Target, the chaperone modulator CbpM from Pseudomonadota: MNESIDEPHAYRAEAHYEVTIEHVCLACGTDEQTIEVLVHEGVLDVAGHRPQDWRFDAAALARARRAVRLMRELHVNAAGVALALDLMDE

Starting antibody Fv, heavy and light variable domains: VH: EVQLVESGGGLVQPGGSLRLSCAASGFTIRDSLMHWVRQAPGKGLEWVASIFAPSSIISYADSVKGRFTISADTSKNTAYLQMNSLRAEDTAVYYCARAALDDDDDSDALLILFMAYWGQGTLVTVSS VL: DIQMTQSPSSLSASVGDRVTITCRASQSISSFLAWYQQKPGKAPKLLIYSATSLQSGVPSRFSGSRSGTDFTLTISSLQPEDFATYYCQQAGSLIYTFGQGTKVEIK

In silico complex, binder last:
Amino acid sequence: MNESIDEPHAYRAEAHYEVTIEHVCLACGTDEQTIEVLVHEGVLDVAGHRPQDWRFDAAALARARRAVRLMRELHVNAAGVALALDLMDE
Amino acid sequence: EVQLVESGGGLVQPGGSLRLSCAASGFTIRDSLMHWVRQAPGKGLEWVASIFAPSSIISYADSVKGRFTISADTSKNTAYLQMNSLRAEDTAVYYCARAALDDDDDSDALLILFMAYWGQGTLVTVSS
Amino acid sequence: DIQMTQSPSSLSASVGDRVTITCRASQSISSFLAWYQQKPGKAPKLLIYSATSLQSGVPSRFSGSRSGTDFTLTISSLQPEDFATYYCQQAGSLIYTFGQGTKVEIK
């Protein structure tokens, strides 16, 4: 899959990043610490500096749901799920 | 086909208790965001509670906090609303609702924040 | 809690009319607003999510728009099956709230 950077990608950071960490936690059934680790491991793209100011787009929300579900079902940590999702993306 | 069927409504005196059930079919409630929404006769919709099953991440409307308990049993594919200390203003049709179906199409992820599937409702009447 | 002020409370219109219904949020809810249709004796049906996105299976005569904290549901050409009560619902916070509803009556 070709993931090129162009003008649609450049402007999306503010227009599409409206989901808060609280929304992600509710939608995934998990805590902020877990979401913070997934961001740190590179699983999730975010806008903003601190967790309370983070904003996620629809793709990040979907990816967070997949990641949390996989962590539970496979009993893997965030690093393991980050690898698994990277492989599935290829 | 996705279906939600509420049950357990009925007539109860003020101060009484009832337990509502929401039996799901056509999908598993595991990793689902489930809601209870009520509608008093002739009135609008009021959100009551949400749960992400089975993790028990839960939120309640202020009007029911401390009196109502939402729960889920994934082995029975059923969500519950335990209603205690019932008041006349709790009289309503109670709907079970679910956020959008999970998984295969990431383009619909924002639907998880909204109530895409609804049951038929069950009536709770709180009256002396 | 975020208050949703919905207007009008009711309206009457003819088949073919353009109908608009508005909701105003008491604070920012981003684009996290849904519109539901409820017919008598039935559960609500999701029409629009995320302010502007049309739910699957919903006719294209329904559309949603946003300007700041003001949100609009438009029915471009009212049909007989569109008589119903319409509700907006915000998901900008974890404490969800609905507008009070708009009853659309067809002459």

The site comprised a helical stretch of CbpM from Glu22 to Cys28, the loops on either side, Arg55, and a helical surface running from Ala58 to Glu73 that displayed Arg65, Arg66, Arg69 and Arg72. In the starting model, the heavy chain covered Leu26 to Gly29 and reached the arginine-rich surface, while the light chain met Glu18, Val19, Glu22, His23 and Leu26.

All structures and outcomes described here came from computation, and no affinity was measured. Residues are numbered sequentially along each chain, not by an antibody scheme. Binder residues are marked heavy or light, and unmarked residues belong to the target. Each step applied one or more swaps to the running best, initially the starting Fv.

## Step 1

Computationally, the binder carrying heavy I112W and light F32Q bound less favorably than the running best. In CDR-H3, heavy Ile112 had rested against Ala27, Leu61 and Arg65; the larger tryptophan gained His23 and Leu26 but left Arg65. In CDR-L1, glutamine replaced the packing of light Phe32 against Glu18, Val19 and His23 with a hydrogen bond to the Glu18 backbone. Light Arg66 also lost its salt bridge to Glu18. The new polar contact may have been poor compensation for lost packing, although either swap could have been responsible.

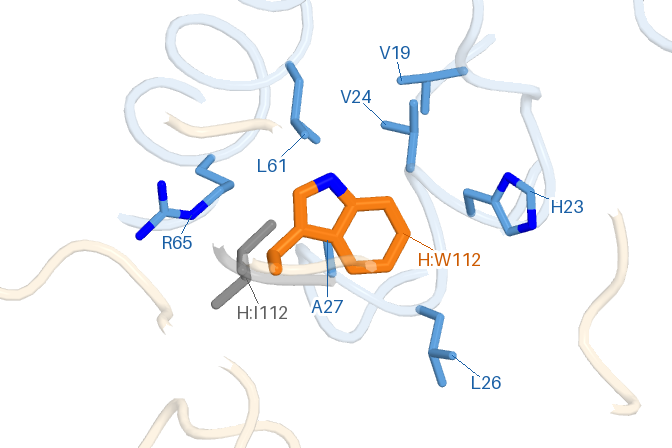
Heavy I112W near His23, Leu26, Ala27, Leu61 and Arg65, with the old side chain in gray, the new one in orange and target residues in blue. Dashes in these pictures mark polar contacts in a single prediction; the text follows the consensus of the predictions, so the two can differ.

## Step 2

Owing to heavy S55G, the complex was predicted to strengthen. Heavy Ser55 in CDR-H2 had hydrogen-bonded to the Gly29 backbone. Glycine made no lasting contact, but neighboring heavy Ser56 took up a hydrogen bond to the same backbone. The flexibility of glycine may have let the loop settle differently against the target. This variant became the running best.

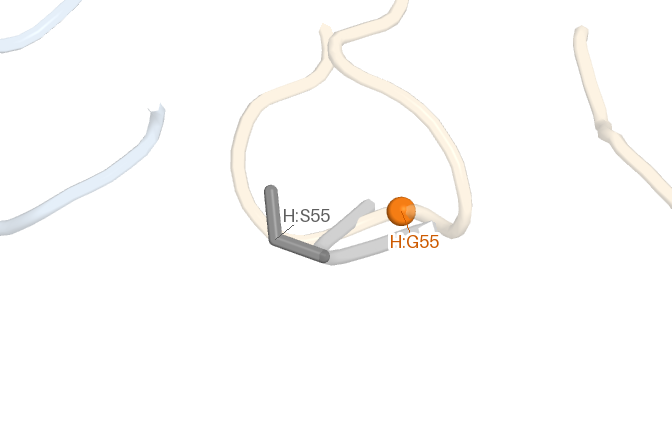
Heavy S55G, with the old binder laid onto the new pose and no target residue close enough to be drawn.

## Step 3

Carrying heavy L110Y/L113I, the binder was severely impaired in predicted binding relative to the running best. These CDR-H3 leucines had lain against Ala58 and His23, respectively. The variant could not be placed reliably on the target, so its contacts were unknown. A bulky ring or a branch nearer the backbone might have disturbed the loop's fit.

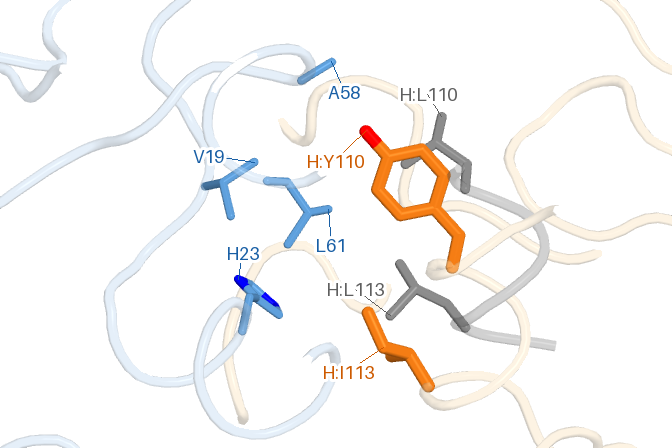
Heavy L110Y/L113I with Val19, His23, Ala58 and Leu61.

## Step 4

In the calculations, the binder carrying heavy L33P/L101V and light S93G bound far less favorably than the running best. Proline in CDR-H1 gave up the contact of heavy Leu33 with Leu26. Heavy position 101 had no persistent contact before or after, and light position 93 only grazed the target. Despite a few new contacts nearby, heavy Asp31 lost its salt bridge to Arg72, and heavy Phe52 slid from Ala27 and Cys28 toward Leu26. Backbone distortion by proline was a plausible cause, but was not tested alone.

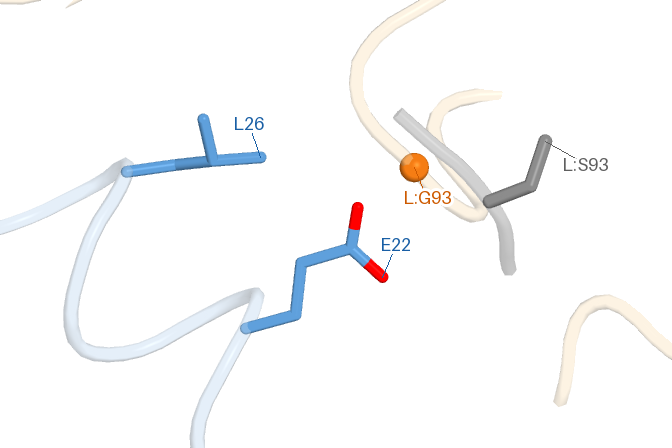
Light S93G beside Glu22 and Leu26.

## Step 5

With heavy F52V, the modelled complex weakened greatly. The CDR-H2 phenylalanine had spread across Ala27, Cys28 and Gly29, whereas valine only brushed Leu26 and Gly29. Arg65 also lost a salt bridge from heavy Asp102 and its contact with heavy Ile112. This single swap suggested that hydrophobicity alone was insufficient here, and that the reach and flat face of the ring were needed to cover the end of the helix.

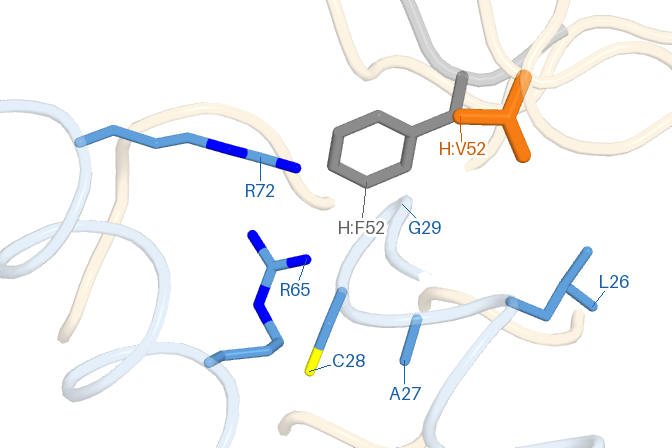
Heavy F52V with Leu26, Ala27, Cys28 and Gly29.

## Step 6

Carrying heavy I57E/L110P, the binder was predicted to bind less well than the running best. Heavy Ile57 in CDR-H2 had contacted Leu26 and Gly29, and glutamate retained only Gly29. Proline at heavy position 110 still met Ala58, but heavy Asp31 lost its backbone hydrogen bond to Arg65. A charge beside the nonpolar Leu26, a stiffened CDR-H3, or both could have explained the decline.

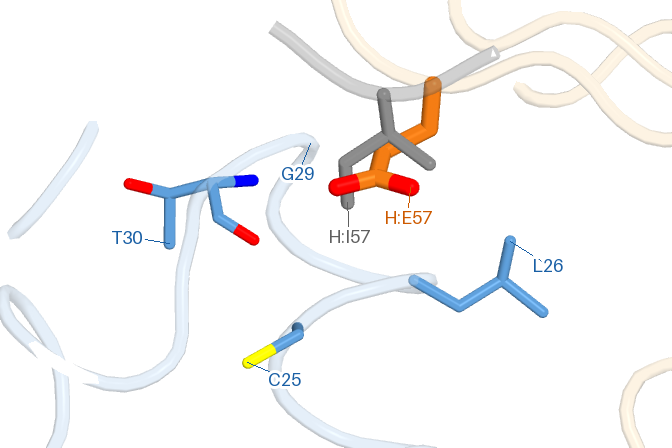
Heavy I57E with Cys25, Leu26, Gly29 and Thr30.

## Step 7

Computationally, the binder carrying heavy A109W compared very unfavorably with the running best. The CDR-H3 alanine had sat against Ala62. Tryptophan reached Tyr17 and Leu61 instead, and the binder shifted on the target. Heavy Ser56 and heavy Ile57 lost Gly29, and heavy Asp31 lost its salt bridge to Arg72. The position apparently had too little room for an indole ring, so that accommodating it cost contacts elsewhere.

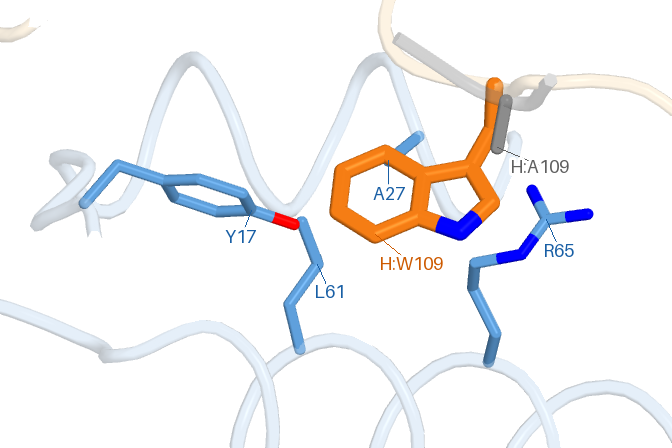
Heavy A109W with Tyr17, Ala27, Leu61 and Arg65, the old binder laid onto the new pose.

## Step 8

Owing to light S30F/F32L, the complex strengthened in the prediction. Light Ser30 had contacted only Glu18, while phenylalanine extended to Arg55 as well; an aromatic face can lie along the long side chains of such charged residues. Light Leu32 gave up His23 but kept the packing against Glu18 and Val19 that glutamine had lost in step 1. The heavy chain also gained contacts with Cys25, Gly29 and Ala58. The two CDR-L1 swaps were not separated, and both entered the running best.

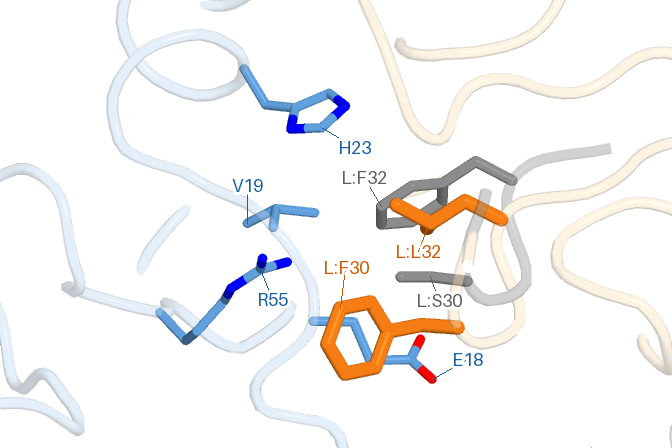
Light S30F/F32L with Glu18, Val19, His23 and Arg55.

## Step 9

Carrying heavy D31G and light S31L, the binder was impaired in computed binding relative to the running best. Glycine in CDR-H1 removed the salt bridge from heavy Asp31 to Arg72 and only skimmed Arg65. Light Leu31 kept the backbone hydrogen bond to Glu18 and reached Ala15, but lacked the serine hydroxyl that had also bonded to Glu18. Each swap thus removed a polar partner from a charged target residue, which the new nonpolar contact evidently did not offset.

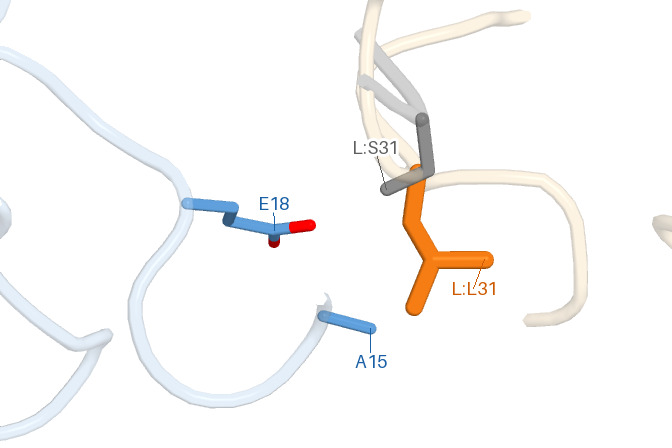
Light S31L with Ala15 and Glu18.

## Step 10

By calculation, the binder carrying heavy L33V/L113Q and light L94Q bound much less favorably than the running best. Heavy Leu33 had contacted Leu26, heavy Leu113 had contacted His23, and light Leu94 in CDR-L3 had spanned Glu22, His23 and Leu26. No dependable arrangement was obtained for the variant. Introducing polar amides into this leucine-lined patch was a likely cause, though the contribution of each swap was unresolved.

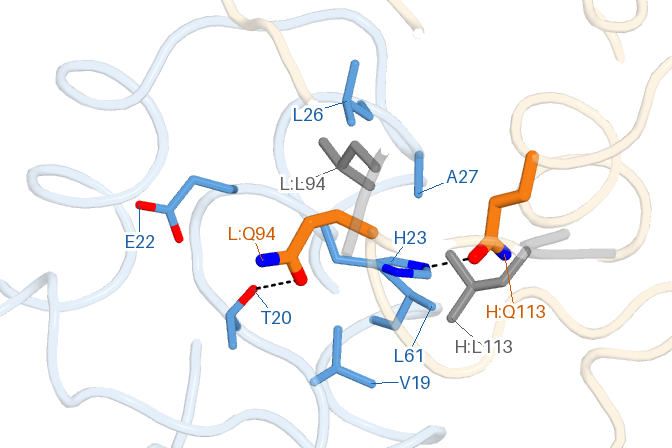
Light L94Q and heavy L113Q with Val19, Glu22, His23 and Leu26.

## Step 11

Owing to heavy G55S and light L94I/Y96F, the complex was expected to strengthen. Light Ile94 preserved the contacts with Glu22, His23 and Leu26. Light Tyr96 had scarcely reached Leu26, whereas phenylalanine settled against it, perhaps because removing the hydroxyl suited a nonpolar neighbor. The restored heavy Ser55 lay against Gly29 as heavy Ser56 withdrew, and heavy Ile57 exchanged Cys25 for Thr30.

All three swaps were carried forward. The gain despite reversing step 2 implied that glycine was not essential, but did not show that serine itself helped.

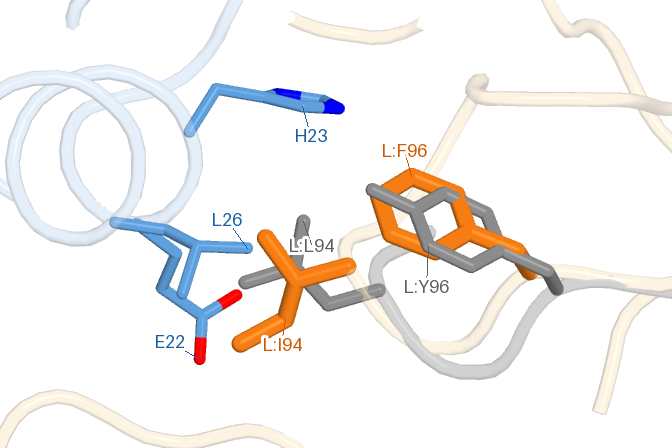
Light L94I/Y96F with Glu22, His23 and Leu26.

## Step 12

Carrying heavy L33V/S50N/D104N, the binder was essentially unchanged in predicted binding, and the running best was retained. Heavy Val33 still met Leu26, and heavy Asn50 in CDR-H2 engaged it more fully than serine had. However, light Phe96 lost Leu26, and neutralizing heavy Asp104 in CDR-H3 removed a salt bridge to Arg69. Gains and losses may have cancelled. The tolerance of valine here pointed toward the glutamines as the problem in step 10.

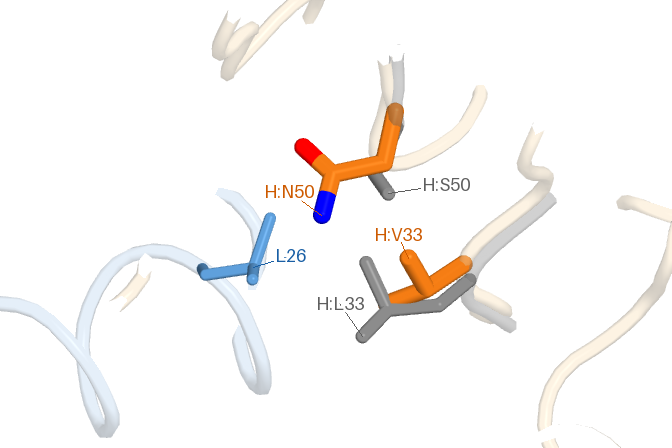
Heavy L33V/S50N beside Leu26.

## Step 13

Computationally, the binder carrying heavy I57V/D102N and light L32Y bound far less favorably than the running best. Heavy Val57 retained Leu26, Gly29 and Thr30. Heavy Asp102 had no stable contact in the running best, and asparagine only grazed Arg65 and Arg69. Light Tyr32 kept its packing and added hydrogen bonds to the Glu18 and Val19 backbone, but light Phe30 lost Arg55 and light Ser31 lost its backbone bond to Glu18. These changes did not readily explain so large a decline; the loss of negative charge near the arginines may have contributed.

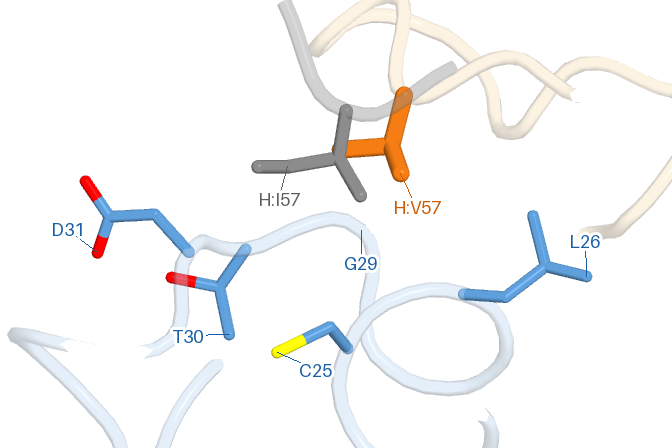
Heavy I57V with target residues Cys25, Leu26, Gly29, Thr30 and Asp31.

## Step 14

With heavy D102Q and light G92R/S93M, the predicted complex weakened sharply. Light Gly92 and light Ser93 in CDR-L3 had made only glancing contact with His23, and heavy Asp102 had no regular partner. The model gave no trustworthy placement of the variant. Long side chains might have crowded His23, and the swaps also made the binder more positive against an arginine-bearing site.

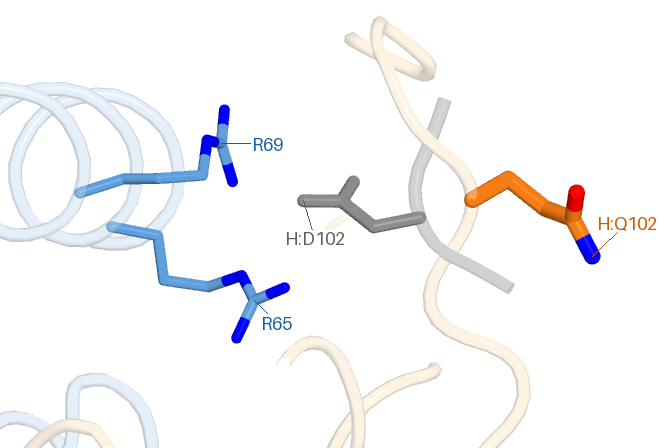
Heavy D102Q with Arg65 and Arg69, the variant laid onto the earlier design's pose.

## Step 15

Carrying light F30Y, the binder was about level with the running best in predicted binding. Tyrosine lay against Glu18 and Arg55 as phenylalanine had, and its hydroxyl formed no new bond to the target. The ring therefore appeared to supply the useful contact. Phenylalanine was kept.

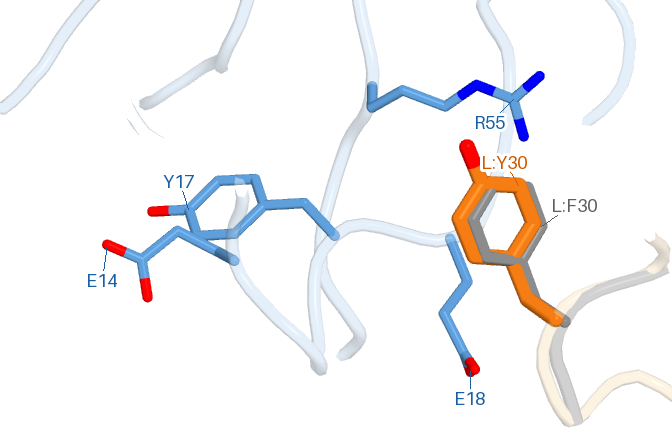
Light F30Y with Glu14, Tyr17, Glu18 and Arg55.

## Step 16

In the model, the binder carrying heavy I57V/I58P and light I94L bound less favorably than the running best. Heavy Val57 now only brushed Leu26, Gly29 and Thr30, and heavy Pro58 lost the marginal contact of isoleucine with Leu26. Light Leu94 kept the same partners, but light Phe96 left Leu26. Since valine had held its contacts in step 13, the adjacent proline may have displaced CDR-H2. A new hydrogen bond from heavy Ser55 to the Gly29 backbone did not make up the difference.

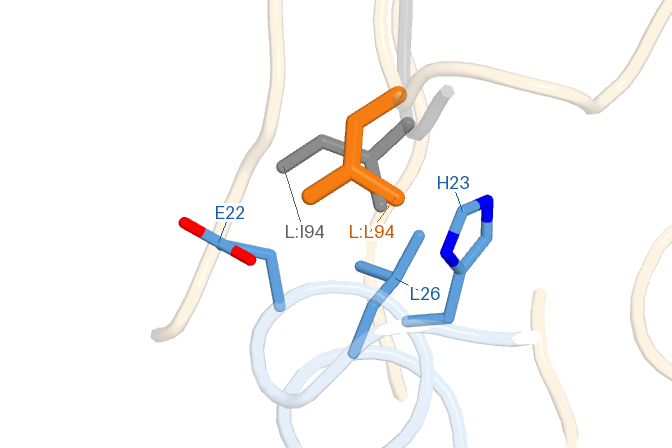
Light I94L with Glu22, His23 and Leu26.

## Final design and target preferences

The best design overall was that of step 11, which had a confidently modelled interface and was predicted to bind far better than the starting Fv. It carried light S30F/F32L/L94I/Y96F, the heavy chain having returned to its original sequence.

Final Fv: VH: EVQLVESGGGLVQPGGSLRLSCAASGFTIRDSLMHWVRQAPGKGLEWVASIFAPSSIISYADSVKGRFTISADTSKNTAYLQMNSLRAEDTAVYYCARAALDDDDDSDALLILFMAYWGQGTLVTVSS VL: DIQMTQSPSSLSASVGDRVTITCRASQSIFSLLAWYQQKPGKAPKLLIYSATSLQSGVPSRFSGSRSGTDFTLTISSLQPEDFATYYCQQAGSIIFTFGQGTKVEIK

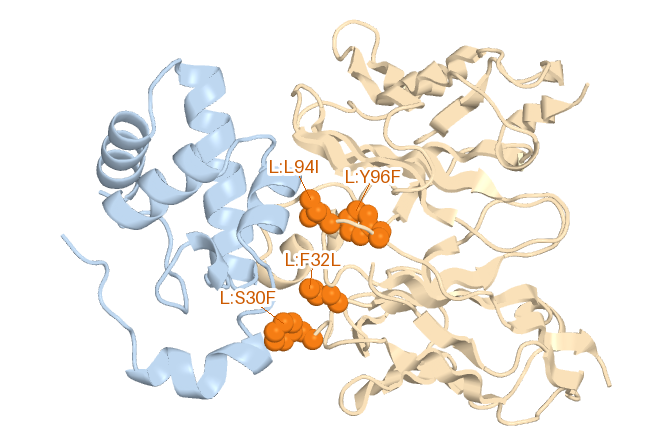
The whole final complex, with the target in pale blue, the binder in pale orange and side chains that differ from the start as orange spheres.

The predictions favored nonpolar coverage of the target from His23 to Gly29, centered on Leu26. This came from an aromatic ring at heavy 52, aliphatic side chains at heavy 33, 57, 112 and 113 and light 94, and phenylalanine at light 96. Against the second helix, they favored a small residue at heavy 109, with leucine retained at heavy 110.

Around Glu18, the preferred combination was phenylalanine or tyrosine at light 30, reaching Arg55, a hydrogen-bonding serine at light 31, and leucine at light 32. Aspartates at heavy 31 and 102 seemed worth keeping opposite the arginines, although neither was tested alone, while the charge at heavy 104 could be lost in one combination without a net penalty.

The clearest changes to avoid were shrinking heavy Phe52 to valine and enlarging heavy Ala109 to tryptophan. On the weaker evidence of combined swaps, the predictions also disfavored prolines in the heavy-chain contact loops, glutamine or glutamate in place of the nonpolar contact residues, and long side chains at light 92 and 93.